# Packing Against a Strand Surface Ringed by Acids

The target is a DUF2299 domain-containing protein from Methanobacteriales; the sequence shown may be only one domain of it.

Target sequence: MSQEMIKKWLDEEGFLRMEVPDENARFHYVVNYPEDHVIDIIQPAGKDDMILIACATSVSPEHQAGIRALSMEKRTEFIWKVRFTLNRFGVDFQLDHPENVLNSYLVTDEIFFDGLSKDRLISSIKNVFRAKLQVMWMIQERFGEERPEHDSMYV

The site poses a mixed chemical problem. Its strands offer greasy side chains (M18, V20, V30, V38, I42, L52, A54, L106), yet among them sit D40, N32 and backbone groups that can hydrogen bond. At one edge, a loop carries D22 and E23. A binder must therefore bury hydrophobic surface, satisfy polar groups and respect negative charge, all at once.

The binder is a small protein of three helices.

Starting binder: MTKREKIAEAAAEYAEEILEEYGEEYLKQMALNRAMIAKYLGYDPSEIVAYFEAAIEKKEEKQ

Structure prediction before any mutation:
Amino acid sequence: MSQEMIKKWLDEEGFLRMEVPDENARFHYVVNYPEDHVIDIIQPAGKDDMILIACATSVSPEHQAGIRALSMEKRTEFIWKVRFTLNRFGVDFQLDHPENVLNSYLVTDEIFFDGLSKDRLISSIKNVFRAKLQVMWMIQERFGEERPEHDSMYV
Amino acid sequence: MTKREKIAEAAAEYAEEILEEYGEEYLKQMALNRAMIAKYLGYDPSEIVAYFEAAIEKKEEKQ
Repeated sequence: MSQEMIKKWLDEEGFLRMEVPDENARFHYVVNYPEDHVIDIIQPAGKDDMILIACATSVSPEHQAGIRALSMEKRTEFIWKVRFTLNRFGVDFQLDHPENVLNSYLVTDEIFFDGLSKDRLISSIKNVFRAKLQVMWMIQERFGEERPEHDSMYV
Repeated sequence: MTKREKIAEAAAEYAEEILEEYGEEYLKQMALNRAMIAKYLGYDPSEIVAYFEAAIEKKEEKQ
């Protein structure tokens, strides 16, 4: 019931691209928003009452070099700015930052089925993207623009 | 052929279809998402990501 409604709503907005095999999920959709930006929508196998909306971003080698040029103190300060920024979006996140050089980051949101609606689903997708975009803009502002925010893997 | 091997073959064919229709960068982004989501949820994504990476490498060798 929830899976069919979610598929329907994603399809109505033209976001849905495919259902993918995932042995750790009850279902796993790949969507695009905006344009070609890839977002995953998953009901984890161990959860019977919620879905996860998630996107990951890889920081470009050029931007990683810029972060690495900072002192350890300044790298740590930047990582905390990223944490505070993402927390304000009300999303969950995981940062991959060996030696406090930000390599990649995941932004997620959870929707429990008792709060599920088309509006909630679409708003979550957009908010996850905007949170990802905010971090990308922070990196670009600090270290210079390398690529449009619509590029696939790198910020 | 085992059930596990059948699923692996299906995943590899799936990755090649994605690569052909959406391109290399799209598949790389899918692989990144899968890897980081698996880490976030606490399971090992290496099997499915390896199939995505293998499909990318196979196409690059043909070019």

In the starting model, helix 2 did most of the work. Binder residues L32, M36, I37 and Y40 covered the strands, while Q29 and N33 hydrogen bonded to target backbone. Helix 1 added Y14, I18 and Y22 around the target's M18. All structures and all effects on binding described here come from a prediction model; none was measured in a laboratory.

Each trial below was compared with the working design, meaning the best design so far.

## Trial 1: N33W + K39A + Y40H

This triple mutation far underperformed the starting design in silico, so the start remained the working design. Binder N33 had hydrogen bonded to D40 and to the backbone of V38 and A56, and Y40 had packed on L52, Q94, L106 and T108. K39 had only grazed the target. With the mutations, the model no longer placed the binder confidently. Bulky, mostly hydrophobic tryptophan probably could not replace asparagine's polar contacts, though the trial does not separate the three changes.

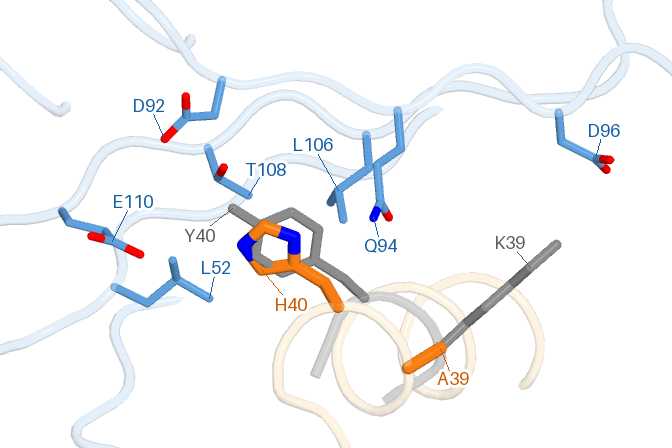
Close-up of Y40H and K39A, with the old side chains gray, the new ones orange and target residues L52, D92, Q94, D96, L106, T108 and E110 blue. Only one of the repeated predictions is pictured each time, with dashes for its possible hydrogen bonds; the description keeps to bonds found in a majority of the models.

## Trial 2: Y14F + E25D

The pair neither outperformed nor underperformed the working design in silico, and it was not carried forward. On helix 1, F14 kept the contacts of Y14 with the target's M18, V20 and P21. E25, on helix 2, had lightly touched S152 and M153, and D25 lost even that. The likely reason for so little change is that phenylalanine keeps tyrosine's aromatic ring, which was making the contact.

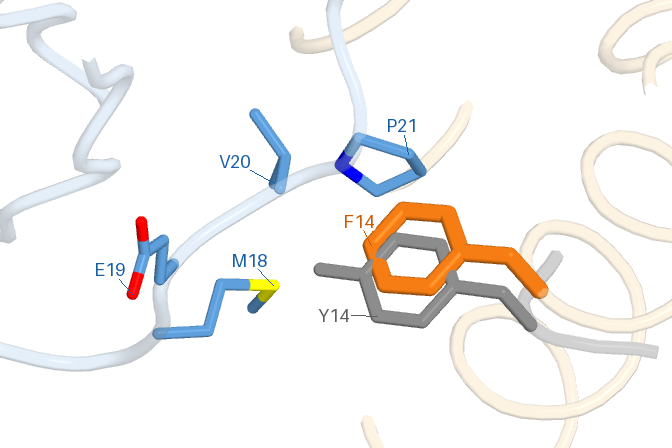
Close-up of Y14F beside target residues M18, E19, V20 and P21.

## Trial 3: K3R + A10E + A11G

These mutations outperformed the working design in silico and became the new working design. All three positions lie on helix 1, and none steadily touched the target before or after. The one recorded difference was a loss, of binder Y22's contact with R17. The contacts therefore do not explain the gain.

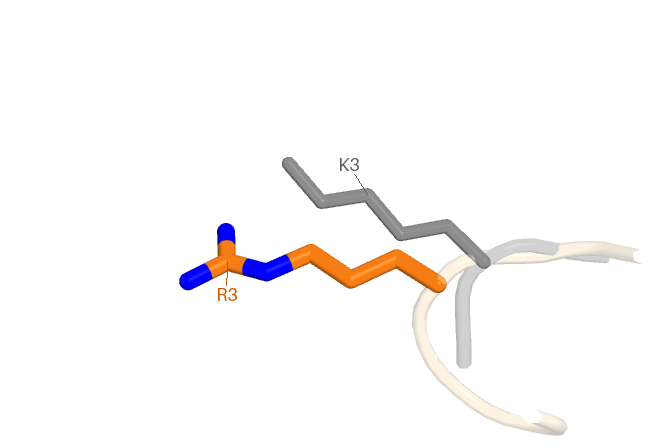
Close-up of K3R, with no target residue close enough to be drawn.

## Trial 4: R34H + Y43F

The pair outperformed the working design in silico and was carried forward. Binder R34, on helix 2, had formed a salt bridge with D22 and a hydrogen bond to the backbone of P21. H34 gave up both and packed on V20 and H28. In the loop, F43 held the contact with N24 that Y43 had made. Meanwhile binder R3 now packed on R26 and hydrogen bonded to its backbone, which may have helped offset the lost salt bridge.

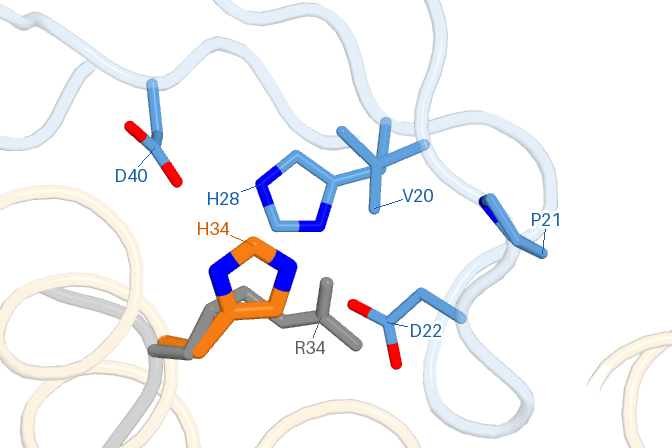
Close-up of R34H beside target residues V20, P21, D22, H28 and D40.

## Trial 5: R3L + Y14N

In silico, this pair underperformed by a wide margin, and the working design stayed as it was. R3 had reached D22, E23 and R26, while Y14 had packed on V20 and P21 and hydrogen bonded to the backbone of E19. The model lost confidence in the whole arrangement. Leucine carries no positive charge to set against D22 and E23, a plausible part of the loss, but Y14N changed at the same time.

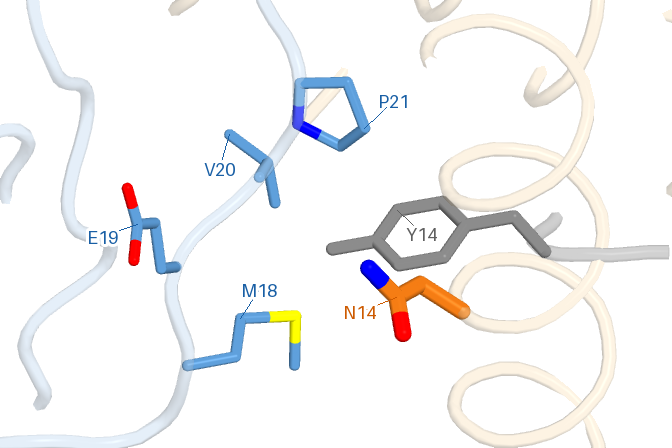
Close-up of Y14N beside target residues M18, E19, V20 and P21.

## Trial 6: Q29V + A38T

The working design was kept, because this pair far underperformed it in silico. V29 still packed on V38 and M153 but lost Q29's hydrogen bond to the backbone of A56, as expected of a side chain with no polar group. T38, like A38, merely brushed N24. H34 gained a hydrogen bond to D22, while R3 lost its contacts with R26, so the damage was not confined to position 29.

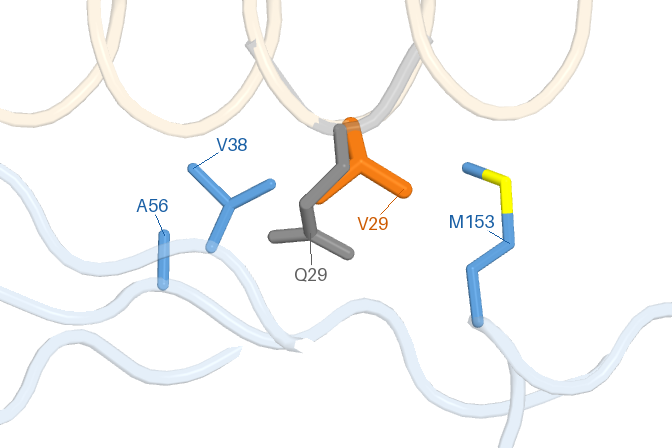
Close-up of Q29V beside target residues V38, A56 and M153.

## Trial 7: R3Y + S46T

Again the mutations far underperformed in silico, leaving the working design unchanged. Y3 had no steady contact where R3 had engaged D22, E23 and R26. In the loop before helix 3, S46 had hydrogen bonded to E23, whereas T46 packed on E23 and N24 instead. Loss of the positive charge at position 3 offers one likely reason, with S46T as a possible contributor.

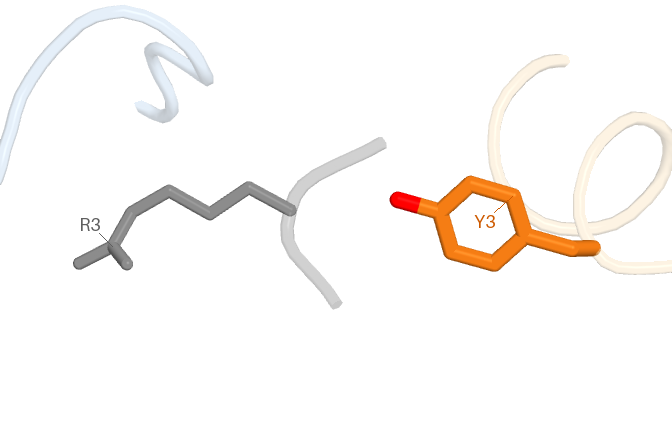
Close-up of R3Y, with the old binder laid onto the new pose and no target residue close enough to be drawn.

## Trial 8: K28W + L32I

This pair far underperformed the working design in silico and was dropped. Position 28 made no steady contact with either side chain. L32 had packed on A56, T57 and S58, but I32 barely reached S58. The two side chains are equally greasy, so the difference probably lies in shape. I7 gained contacts with D22 and E23, evidently not enough to compensate.

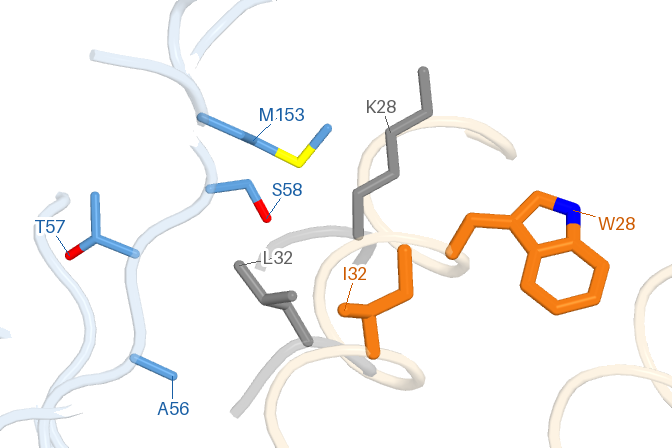
Close-up of L32I and K28W beside target residues A56, T57, S58 and M153.

## Trial 9: R4K + M30V + V49I

The triple mutation underperformed badly in silico, and the working design stood. K4 lost R4's contact with E23. On helix 2, M30 had packed on M18, while V30 met V38 instead; valine's shorter side chain may account for that. Position 49 touched nothing steadily in either version. R3 also lost R26, and the three mutations cannot be told apart.

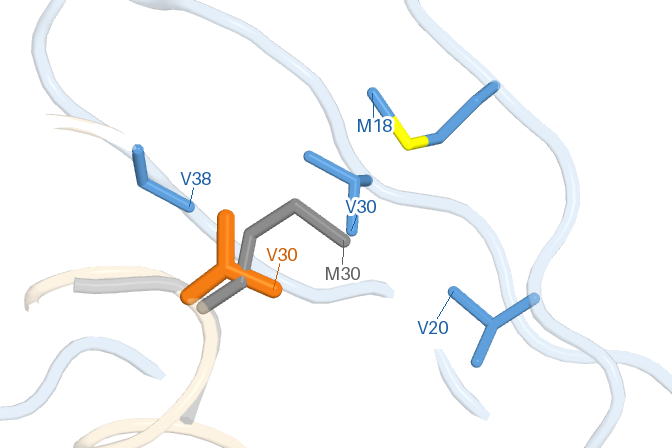
Close-up of M30V beside target residues M18, V20, V30 and V38.

## Trial 10: E25D + Q29H + F43L

Far underperforming in silico, these mutations were not carried forward. H29 kept every contact of Q29, including the hydrogen bond to the backbone of A56, and L43 still packed on N24. D25 now sat close to the target's D151, and repulsion between the like charges is a possible cause. Contacts between L41 and L52, and between Y26 and V30, were also lost.

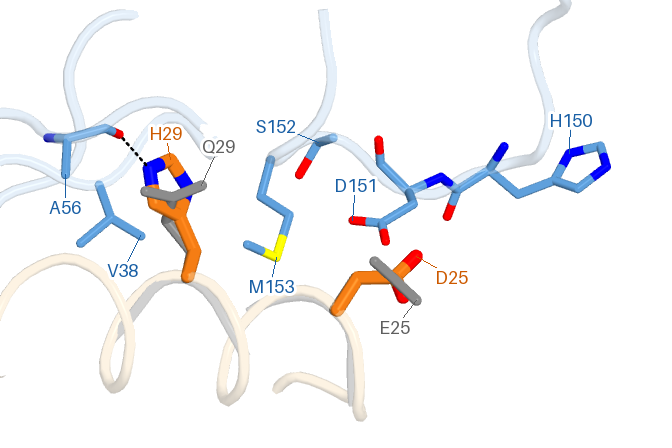
Close-up of Q29H and E25D beside target residues V38, A56, H150, D151, S152 and M153.

## Trial 11: Y14E + K39F + Y40F

The working design survived this trial too, as the three mutations far underperformed it in silico. The whole binder shifted. E14 barely touched M18, F39 packed on D96, and F40 lost contact with L52 and T108 while meeting Q94, L95, D96 and others. Phenylalanine lacks the hydroxyl that let Y40 hydrogen bond to T108, which may have loosened this anchor, though E14 or F39 could equally have driven the shift.

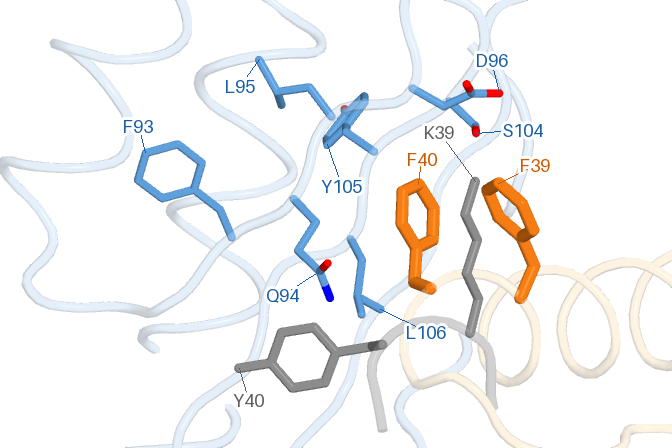
Close-up of Y40F and K39F beside target residues F93, Q94, L95, D96, S104, Y105 and L106.

## Trial 12: M36Q + I48R

In silico, this pair far underperformed, so nothing changed in the working design. M36 had packed on A56, S104, Y105 and L106; Q36 kept only A56. R48, on helix 3, gained a salt bridge with D22 and a hydrogen bond to the backbone of P21, but R3 lost its hold on R26. Polar glutamine is probably a poorer match than methionine for this largely nonpolar patch.

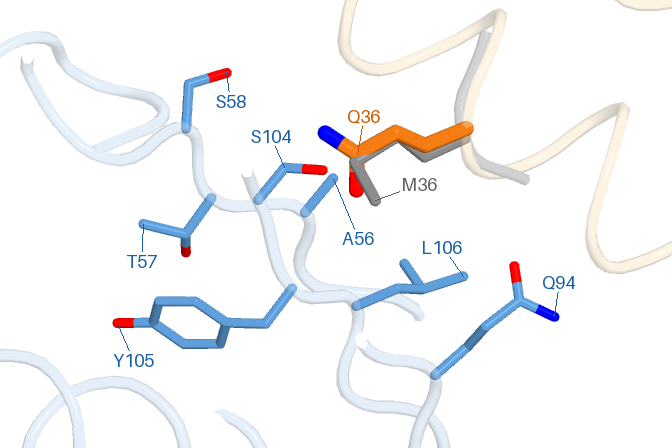
Close-up of M36Q beside target residues A56, T57, S58, Q94, S104, Y105 and L106.

## Trial 13: L32W + S46M

Both mutations together far underperformed the working design in silico and were set aside. L32 had packed on A56, T57 and S58, and S46 had hydrogen bonded to E23. The model could not settle on a confident placement for the mutated binder. Tryptophan may be too large for the space leucine filled, but S46M also removed a polar contact.

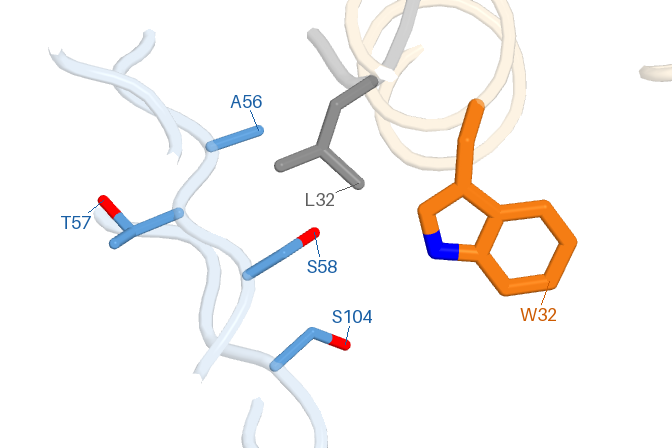
Close-up of L32W beside target residues A56, T57, S58 and S104.

## Trial 14: R3F + K39N

This pair also far underperformed in silico, and the working design was retained. F3 only skimmed D22, E23, A25 and R26, without R3's hydrogen bond to the backbone of R26. N39 gained a hydrogen bond to Q94, yet N33 lost its hydrogen bonds to the backbone of V38 and A56. An uncharged ring is a likely mismatch for the acidic loop.

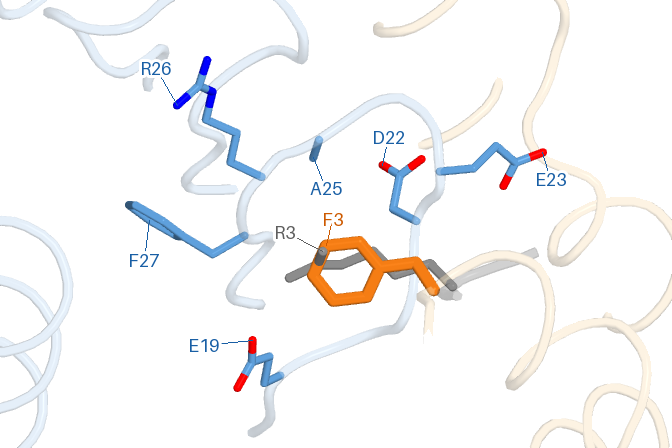
Close-up of R3F beside target residues E19, D22, E23, A25, R26 and F27.

## Trial 15: L32Y + K39M + L41E

The three mutations far underperformed the working design in silico, which therefore stayed in place. Y32 left A56, T57 and S58 to hydrogen bond with D96 and S104. M39 made no steady contact, and E41 still packed on P44 and L52. A charged glutamate against those nonpolar residues is probably unfavorable, but L32Y had changed its surroundings as well.

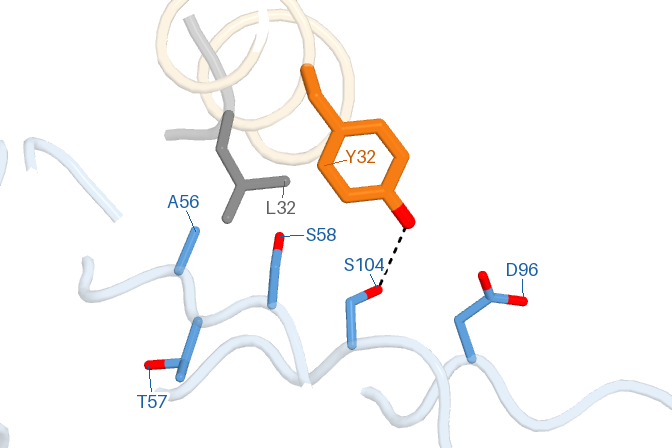
Close-up of L32Y beside target residues A56, T57, S58, D96 and S104.

## Trial 16: Q29E + I37V

Here too the mutated binder far underperformed in silico, and the working design was kept. Q29 had packed on V38 and M153 and hydrogen bonded to the backbone of A56; I37 had packed on D40, I42 and A54. The model gave no confident placement afterwards. Valine is smaller than isoleucine and would probably fill less of this surface, while Q29E added a negative charge, so the cause stays open.

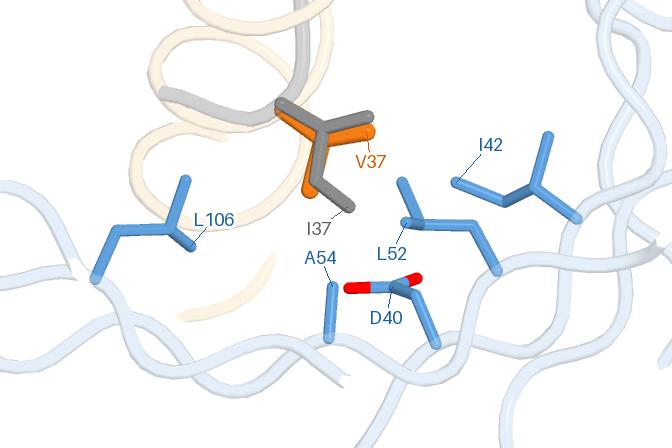
Close-up of I37V beside target residues D40, I42, L52, A54 and L106.

## Trial 17: R4K + Y14L

This pair outperformed the working design in silico and replaced it. K4 lost R4's contact with E23. L14 gave up Y14's hydrogen bond to the backbone of E19 and its contact with V20, but still packed on P21. Elsewhere, R3 gained a hydrogen bond to the backbone of A25, and M30 now packed on V30. Those new contacts may explain the gain, without showing which mutation brought them.

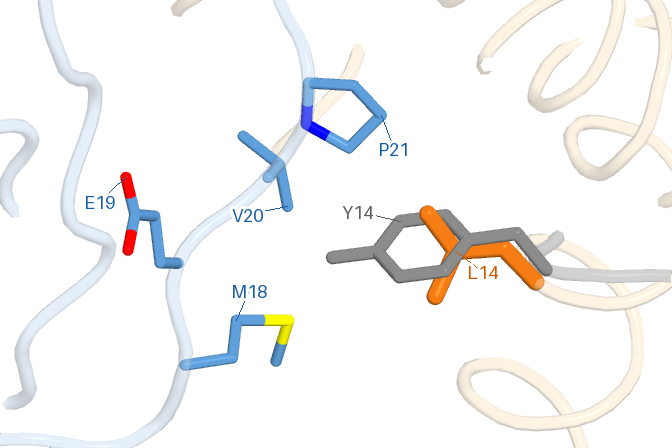
Close-up of Y14L beside target residues M18, E19, V20 and P21.

## Trial 18: L19A + M30V

The pair far underperformed in silico, so the working design was not replaced. L19 had no steady contact with the target, nor did A19. M30 had packed on M18 and V30, and V30 of the binder kept only the target's V30. The shorter side chain probably covers less surface. R3 also lost its contacts with D22 and R26, despite small gains elsewhere.

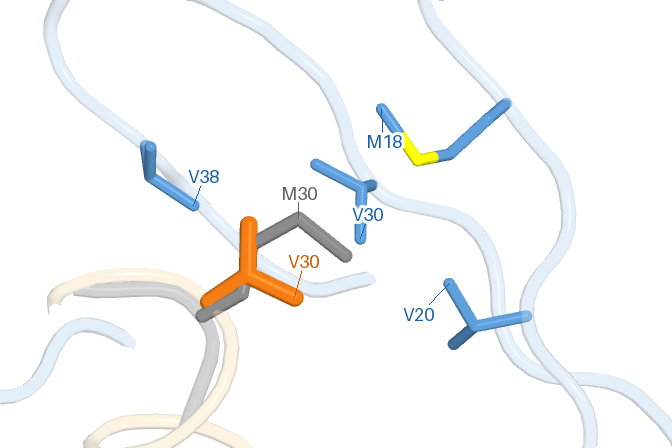
Close-up of M30V beside target residues M18, V20, V30 and V38.

## The Final Design

The best design overall was the one from trial 17, carrying K3R, R4K, A10E, A11G, Y14L, R34H and Y43F. It far outperformed the start in silico, with a confidently predicted interface.

Final binder: MTRKEKIAEEGAELAEEILEEYGEEYLKQMALNHAMIAKYLGFDPSEIVAYFEAAIEKKEEKQ

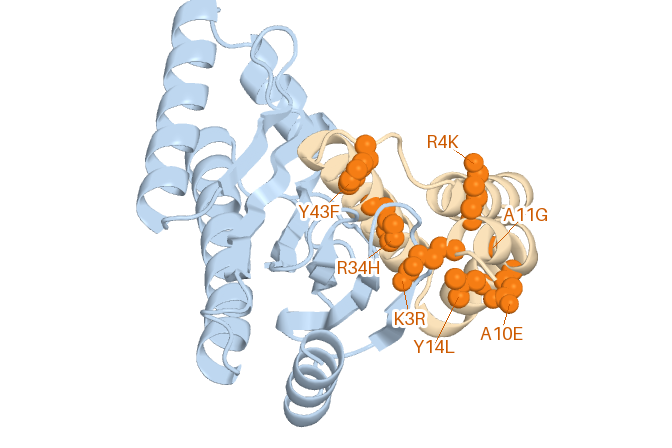
The whole final complex, with the target pale blue, the binder pale orange and the side chains that differ from the start shown as orange spheres.

## What This Target Wants from a Binder

The predictions favor a helix 2 that keeps its mixed character. Leucine at 32, methionine at 36, isoleucine at 37 and tyrosine at 40 cover the strands. Isoleucine, tryptophan and tyrosine at 32 all appeared in losing combinations, as did histidine and phenylalanine at 40. Methionine at 30 looks preferable to valine, which lost in two different combinations. Among these residues, N33 and Q29 supply hydrogen bonds to target backbone. The case for Q29 is less certain, since histidine kept its contacts and still came in a losing set.

On helix 1, arginine at 3 suits the loop bearing D22 and E23: leucine, tyrosine and phenylalanine there all accompanied large predicted losses. Position 14 seems to favor a nonpolar or aromatic side chain near P21, as asparagine and glutamate came with losses, while phenylalanine and leucine did not.

Not every contact is worth defending. The salt bridge from R34 to D22 was given up in a winning pair, and a new one from R48 did not rescue its trial. What to avoid, on this evidence, is polar or undersized side chains over the strands, loss of positive charge at position 3, and acids placed near D151. Because mutations were always made together, each of these lessons is a strong suspicion rather than an isolated effect.